# Side-chain substitutions in a minibinder against a type I restriction-modification specificity protein

The target was a bacterial type I restriction-modification DNA specificity domain-containing protein, possibly a single domain of it.

Target sequence: MAFETLYSKAGEGGTPTTSNTEFYDNGSIPFIKIDDLSNKYLSANKDYITELGLKKSSAWLIPTHSIIYSNGATIGAISINKYPVCTKQGILGIVPNTNIDVEFLYYFMQSSYFQKEVERVVTEGTMKTAYLKDINHIKCPIPDLDRQKEISHLLSVLSLKEDVERQLLQKYQIQKQYLLRKMFI

Starting binder sequence: MKKYTRKEKEKAIKYIIKTKDEKLGNASKELIKALDNFLKNNPDVFDLFYELALDKLGLKEEDVDKYLN

The site comprised two helical stretches of the target, around F104–Y113 and R147–E162, with nearby loop residues including P141 and P143. The binder had 69 residues, so all higher residue numbers belong to the target. Every structure and effect on binding was computed, and none was measured. Each variant was compared with its parent, the best design up to that point.

## 1. K23E

K23E reversed a charge in binder helix 1. The starting design could not be placed reliably on the target, so K23 had no assignable partners. When introduced into this binder, the substitution had essentially no predicted effect on binding. Placement stayed uncertain, and the parent was kept.

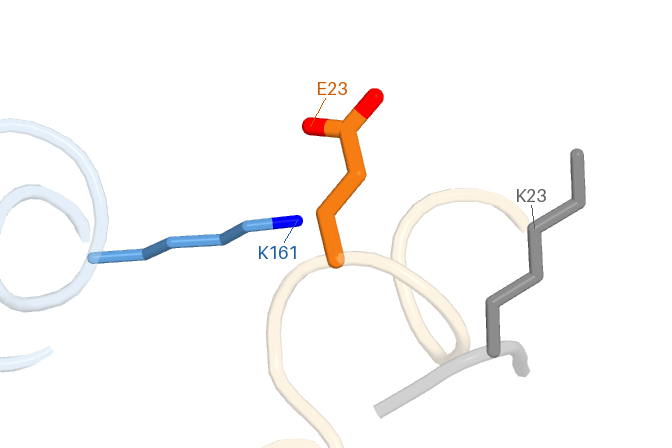
K23E near target K161, with the parent overlaid on the variant's pose; old side chains are gray, new ones orange and target residues blue. In every panel, a dashed line is a polar contact in that particular model; a bond that most other predictions lack is treated as absent in the text.

## 2. F38A, F49A, A53V, D55E

F38A in helix 2 and F49A in helix 3 removed aromatic rings, while A53V and D55E enlarged helix 3 side chains. Predicted affinity turned out lower. No dependable pose emerged, although losing the rings may have removed useful hydrophobic surface.

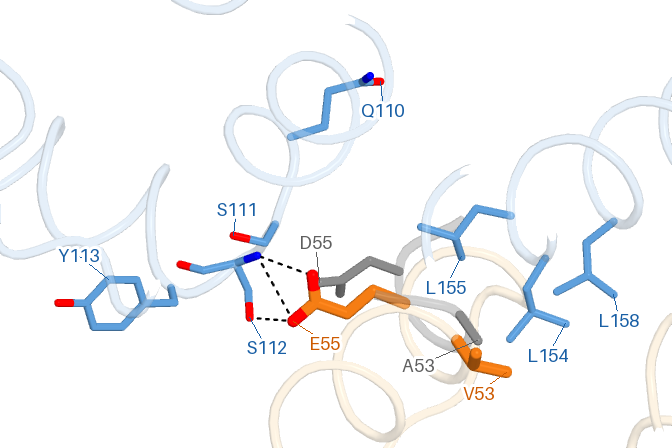
D55E and A53V with target Q110–Y113, L154, L155 and L158.

## 3. K20R, L31M, F38Y, L57V

These fairly conservative substitutions spanned all three helices, at positions still without defined partners. Together they made for a worse predicted binder. The pose remained unresolved, leaving the cause unknown.

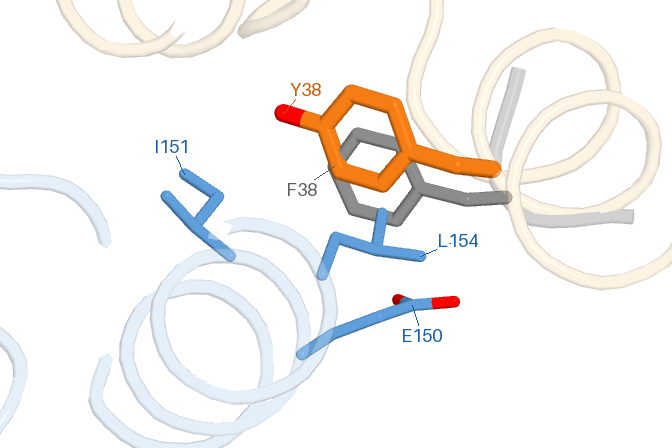
F38Y with target E150, I151 and L154.

## 4. F49V, L52F

This pair removed one aromatic ring from helix 3 and added another a turn away. It impaired predicted binding. With neither parent nor variant docked convincingly, contacts offered no explanation.

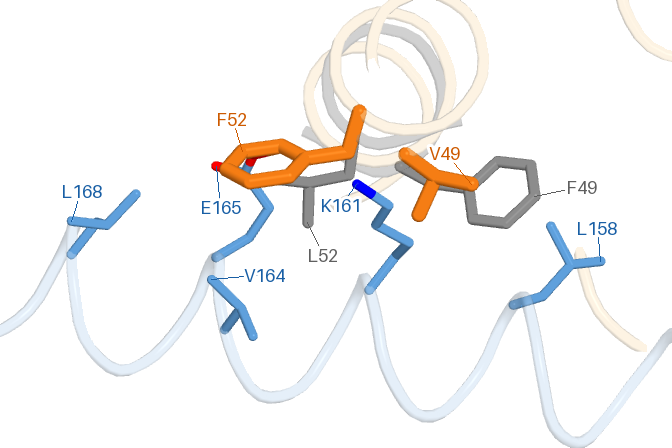
L52F and F49V with target L158, K161, V164, E165 and L168, with the parent overlaid on the variant's pose.

## 5. K20D, F49Q, L52V, D55L

K20D reversed a helix 1 charge, and the other substitutions redistributed polar and nonpolar groups along helix 3. Modelled affinity fell. The binder again lacked a settled position, so no single substitution could be blamed.

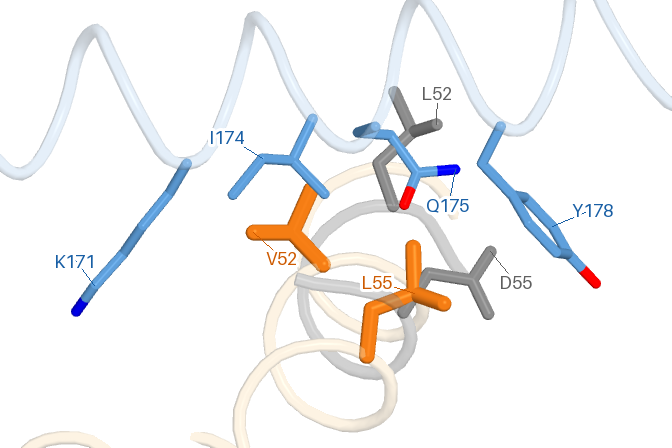
L52V and D55L with target K171, I174, Q175 and Y178, with the parent overlaid on the variant's pose.

## 6. L52D

L52D replaced a helix 3 leucine, whose partners were undefined, with a short acid. The result was a poorer predicted binder. The pose was still uncertain, but the loss suggested that this position preferred a nonpolar side chain.

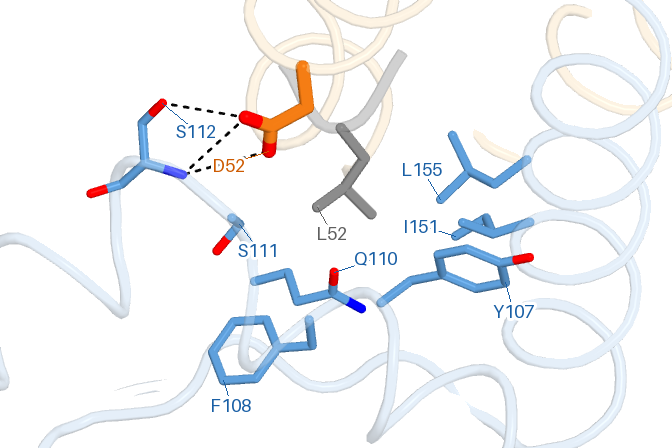
L52D with target Y107, F108, Q110–S112, I151 and L155.

## 7. V45L, L52M, K56R, L57M

All four substitutions lengthened helix 3 side chains in the still unplaced starting design. They improved predicted binding, and the variant became the parent.

A defined interface appeared. M52 nestled among target F104, Y107, F108, I151 and L155, while L45 rested against P143 and R147, and M57 against L158. R56 lay along Y107 and L155 and hydrogen-bonded to Q110. Flexible methionine plausibly suited the aromatic and aliphatic patch between the target helices, though its contribution was not isolated.

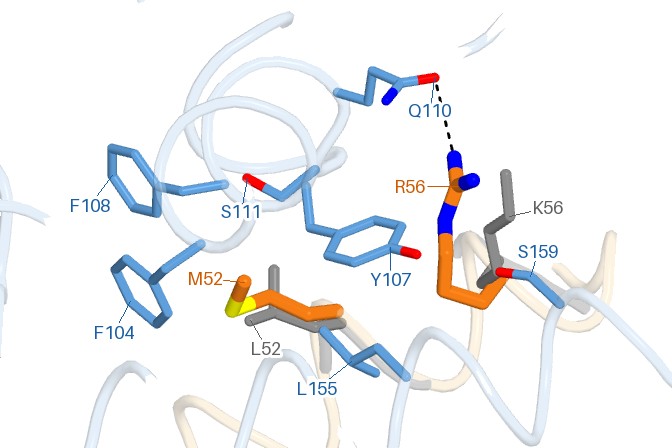
L52M and K56R with target F104, Y107, F108, Q110, S111, L155 and S159.

## 8. A27R

A27, in helix 2, had no consistent contact with the target. Predicted affinity following A27R was much higher, and the substitution was carried forward. R27 only grazed target V157, while binder K20 gained contact with L160. These small changes did not explain so large a gain.

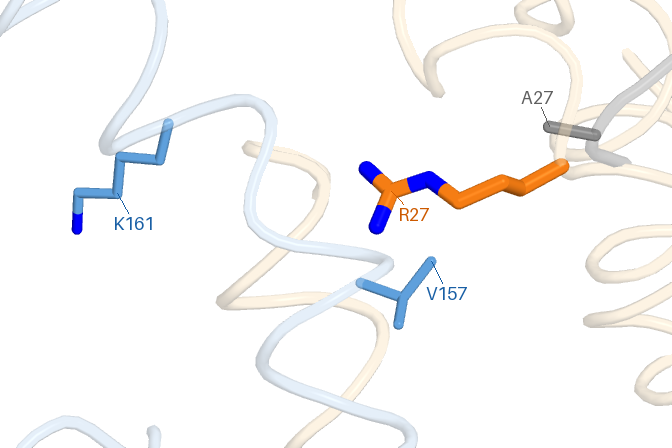
A27R with target V157 and K161.

## 9. L35G, F38L, L48N, E51I

In helix 2, L35 brushed target L154, and F38 covered E150, I151 and L154. In helix 3, L48 met F108 and P143, while E51 lay against S112 and Y113 and hydrogen-bonded to the Y113 backbone. The four substitutions made for a far worse predicted binder.

The defined pose was lost. Reduced nonpolar contact, removal of a hydrogen-bonding group and a helix-weakening glycine could all have contributed.

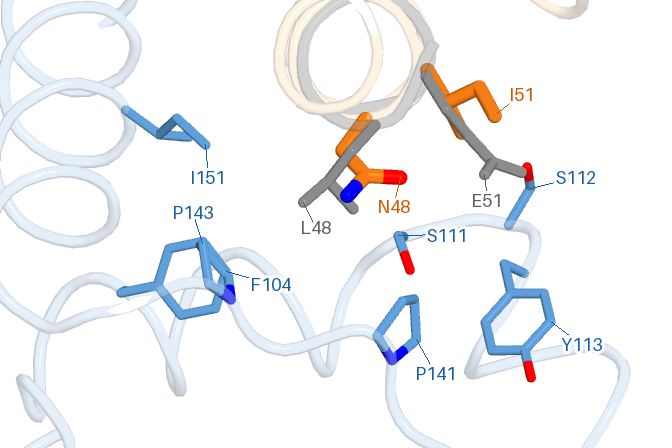
L48N and E51I with target F104, S111–Y113, P141, P143 and I151.

## 10. K2S, K23E, E51D, D55S

K2, in a loop, had no lasting target contact. K23 skimmed target L160 and D163, E51 bonded to the Y113 backbone, and D55 lightly touched Q110 and K161. The substitutions improved predicted binding and were retained.

D51 hydrogen-bonded to the backbone of both S112 and Y113, and S55 sat against S111 and bonded to the S112 backbone. Shorter polar side chains may have fitted this exposed backbone more closely. E23 met K161, and S2 stayed clear of the target. Binder R56 exchanged its Q110 bond for a salt bridge to D163, and K20 left L160. K23E, neutral earlier, could not be credited separately.

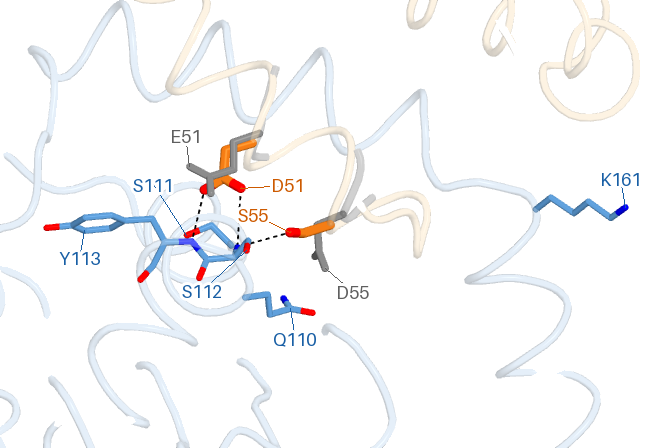
E51D and D55S with target Q110–Y113 and K161.

## 11. E23R, A34V, L45M, M57E

In the parent, E23 contacted target K161, A34 grazed L154, L45 met P143 and R147, and M57 lay against L158. Computed affinity dropped after these substitutions.

R23 formed salt bridges with E162 and E165, and binder N42 and D44 gained polar interactions with R147. V34 and M45 kept the earlier partners, but E57 scarcely reached L158, and binder L48 lost P143. The new polar pairs apparently did not compensate for weaker nonpolar packing.

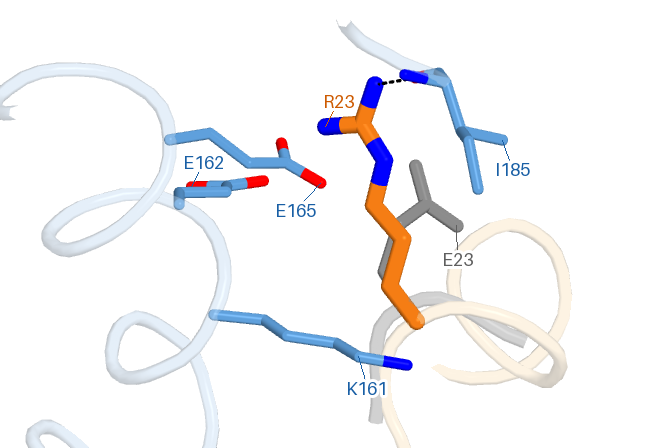
E23R with target K161, E162, E165 and I185.

## 12. I17L, D36E, M52L, R56K

I17, in helix 1, touched target L158, and D36 had no steady partner. M52 occupied the hydrophobic patch. R56 lay against Y107, hydrogen-bonded to S159 and paired with D163, although it was close to the like-charged R166. The variant was a far weaker predicted binder.

L52 lost Y107 and I151. K56 kept the S159 bond and touched L155 but lost the salt bridge, and binder D51 let go of S112. Because L17 kept its partner and E36 still had none, positions 52 and 56 were the likelier causes.

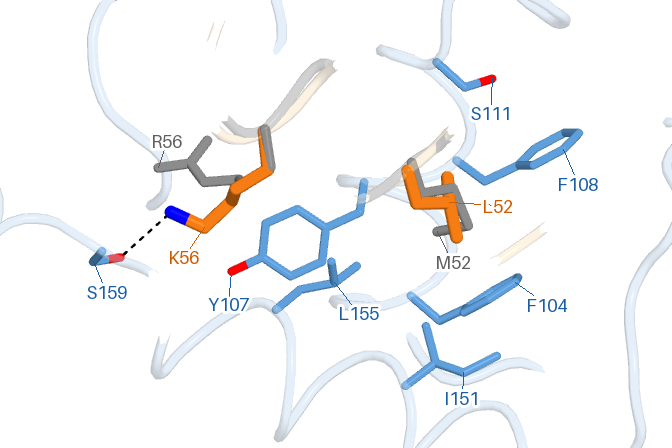
R56K and M52L with target F104, Y107, F108, S111, I151, L155 and S159.

## 13. L45I

L45 rested against target P143 and R147. Replacing it with isoleucine impaired predicted binding. I45 kept both partners, while binder N42 gained R147 and L48 gained P141. Contacts did not account for the loss; branching nearer the backbone may have suited the helix or this surface less well.

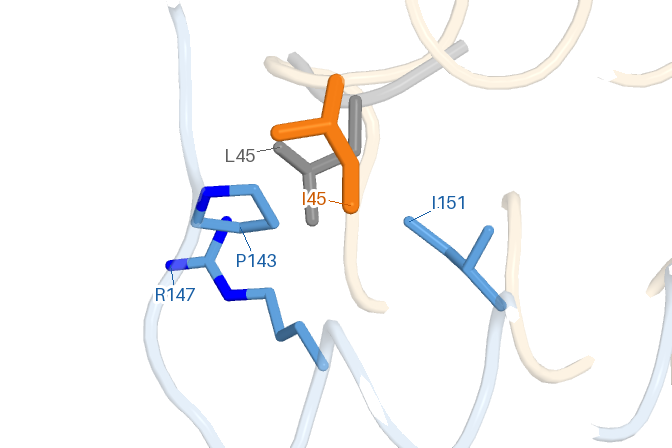
L45I with target P143, R147 and I151, with the parent overlaid on the variant's pose.

## 14. S55A

S55 touched target S111 and hydrogen-bonded to the S112 backbone. Predicted affinity following S55A was about unchanged, and serine was kept. A55 made only glancing contact with Q110, S111 and S112, suggesting that small size mattered more here than the hydroxyl.

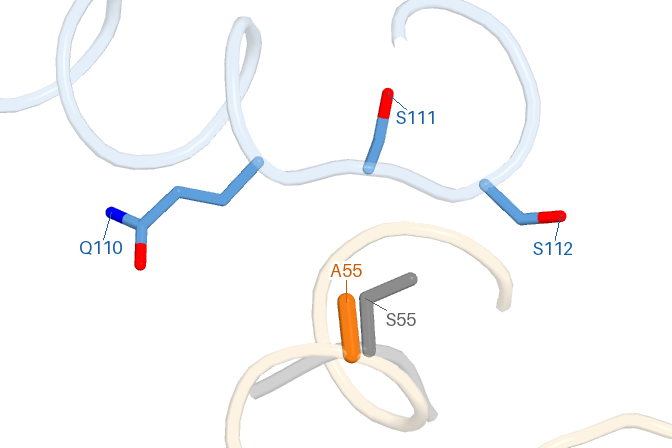
S55A with target Q110, S111 and S112.

## 15. L48F, M52I

L48 contacted target F108 and P143, one turn from M52 in the hydrophobic patch. Substituting both made for a worse predicted binder.

F48 took over F104, F108 and I151 from position 52, and I52 shifted toward Q110 and S111. Binder N42 and D51 gained hydrogen bonds to R147 and S112, but the D51–Y113 and S55–S112 backbone bonds and the R56–D163 salt bridge disappeared. Repacking the patch probably unsettled its polar rim.

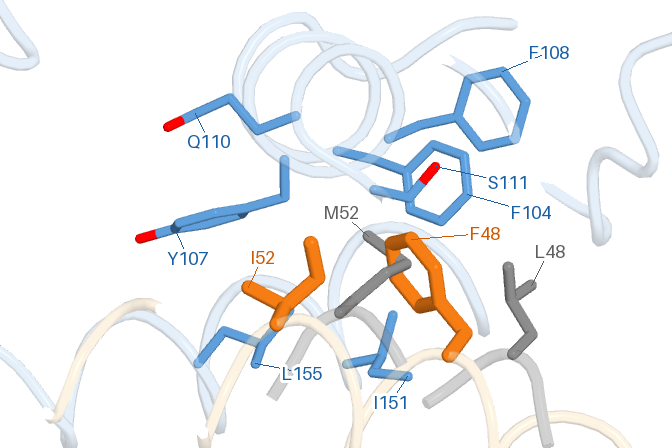
M52I and L48F with target F104, Y107, F108, Q110, S111, I151 and L155.

## 16. A34Q

A34 made slight contact with target L154. Glutamine here had no appreciable effect on predicted binding and was not adopted. Q34 hydrogen-bonded to H153, but such a peripheral bond may gain little over bonding to water.

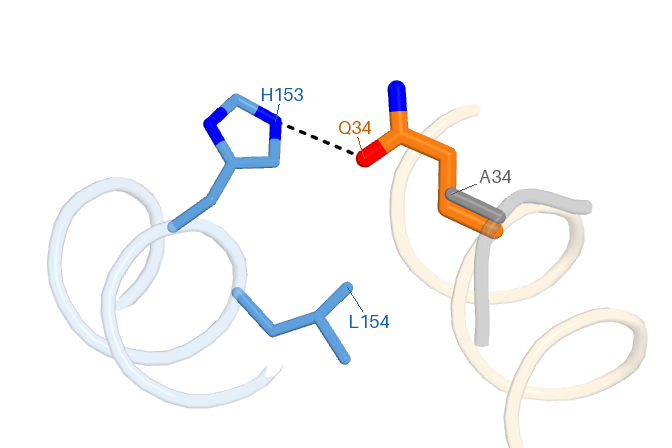
A34Q with target H153 and L154.

## 17. E23Q, L45F

E23 lay against target K161, and L45 against P143 and R147. Modelled affinity turned out lower with this pair. Both replacements kept the same partners, so contacts gave no clear reason. Lost charge attraction to K161 or a poorer fit of the ring were both possible.

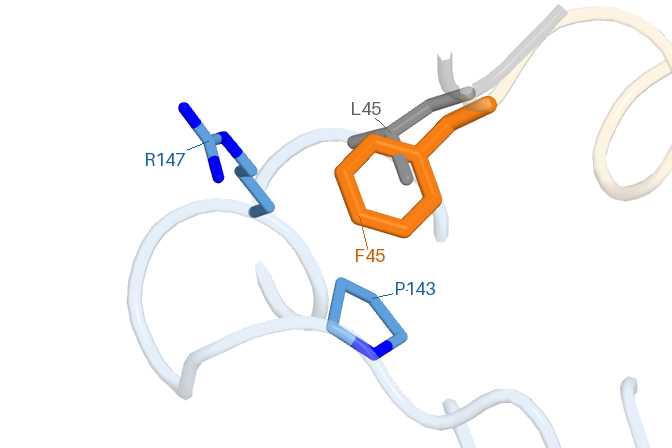
L45F with target P143 and R147.

## 18. L35I, A53F

L35 only brushed target L154, and A53 hardly reached L155 and L158. These substitutions made for a better predicted binder and were retained.

I35 now sat firmly against L154, and F53 against L155 and L158. Binder L31 also gained L154, and E23 hydrogen-bonded to the L160 backbone, while R56 lost its D163 salt bridge. Fuller coverage of the target's leucines was the likely benefit, though neither substitution was tested alone.

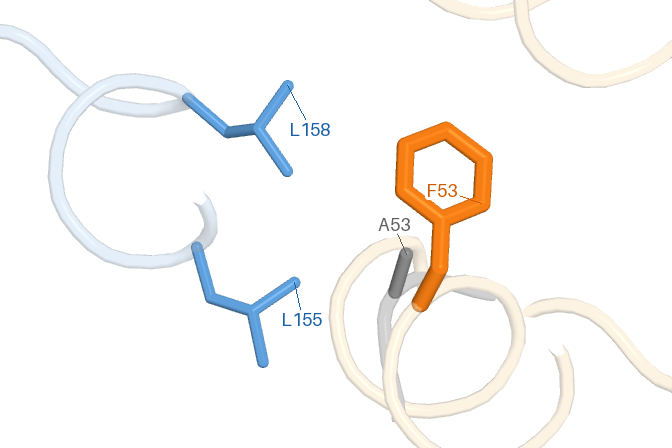
A53F with target L155 and L158.

## The resulting complex

Variant 18 was the best design overall, with a confidently modelled interface and far stronger predicted binding than the start. It carried K2S, K23E, A27R, L35I, V45L, E51D, L52M, A53F, D55S, K56R and L57M.

Final binder sequence: MSKYTRKEKEKAIKYIIKTKDEELGNRSKELIKAIDNFLKNNPDLFDLFYDMFLSRMGLKEEDVDKYLN

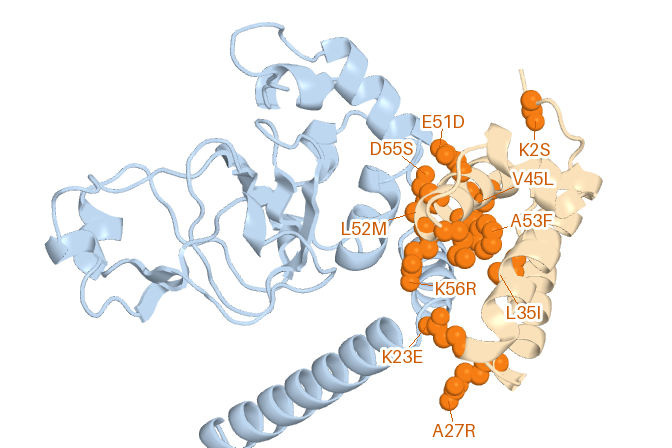
The whole final complex, with the target pale blue, the binder pale orange and side chains differing from the start as orange spheres.

## What the predictions favored

The predictions favored broad nonpolar coverage, chiefly from binder helix 3. M52 occupied the patch formed by target F104, Y107, F108, I151 and L155, with L48 and L45 extending toward P143. F49, F53 and M57, joined by L31, I35 and F38 from helix 2, covered the target helix from I151 to L158.

At the rim, they favored a short acid at position 51 for the target S112–Y113 backbone, and a small residue, serine or alanine, at 55. R56 combined nonpolar contact with a salt bridge, finally to target E162, and E23 bonded to the L160 backbone. Arginine at 27 was strongly favored, for unclear reasons.

Changes to avoid included isoleucine at 45 and, on the evidence of combined substitutions, branched replacements for M52, lysine at 56, an acid at 57, and smaller or polar residues in the hydrophobic face. Additional peripheral hydrogen bonds or salt bridges were not enough to improve predicted binding.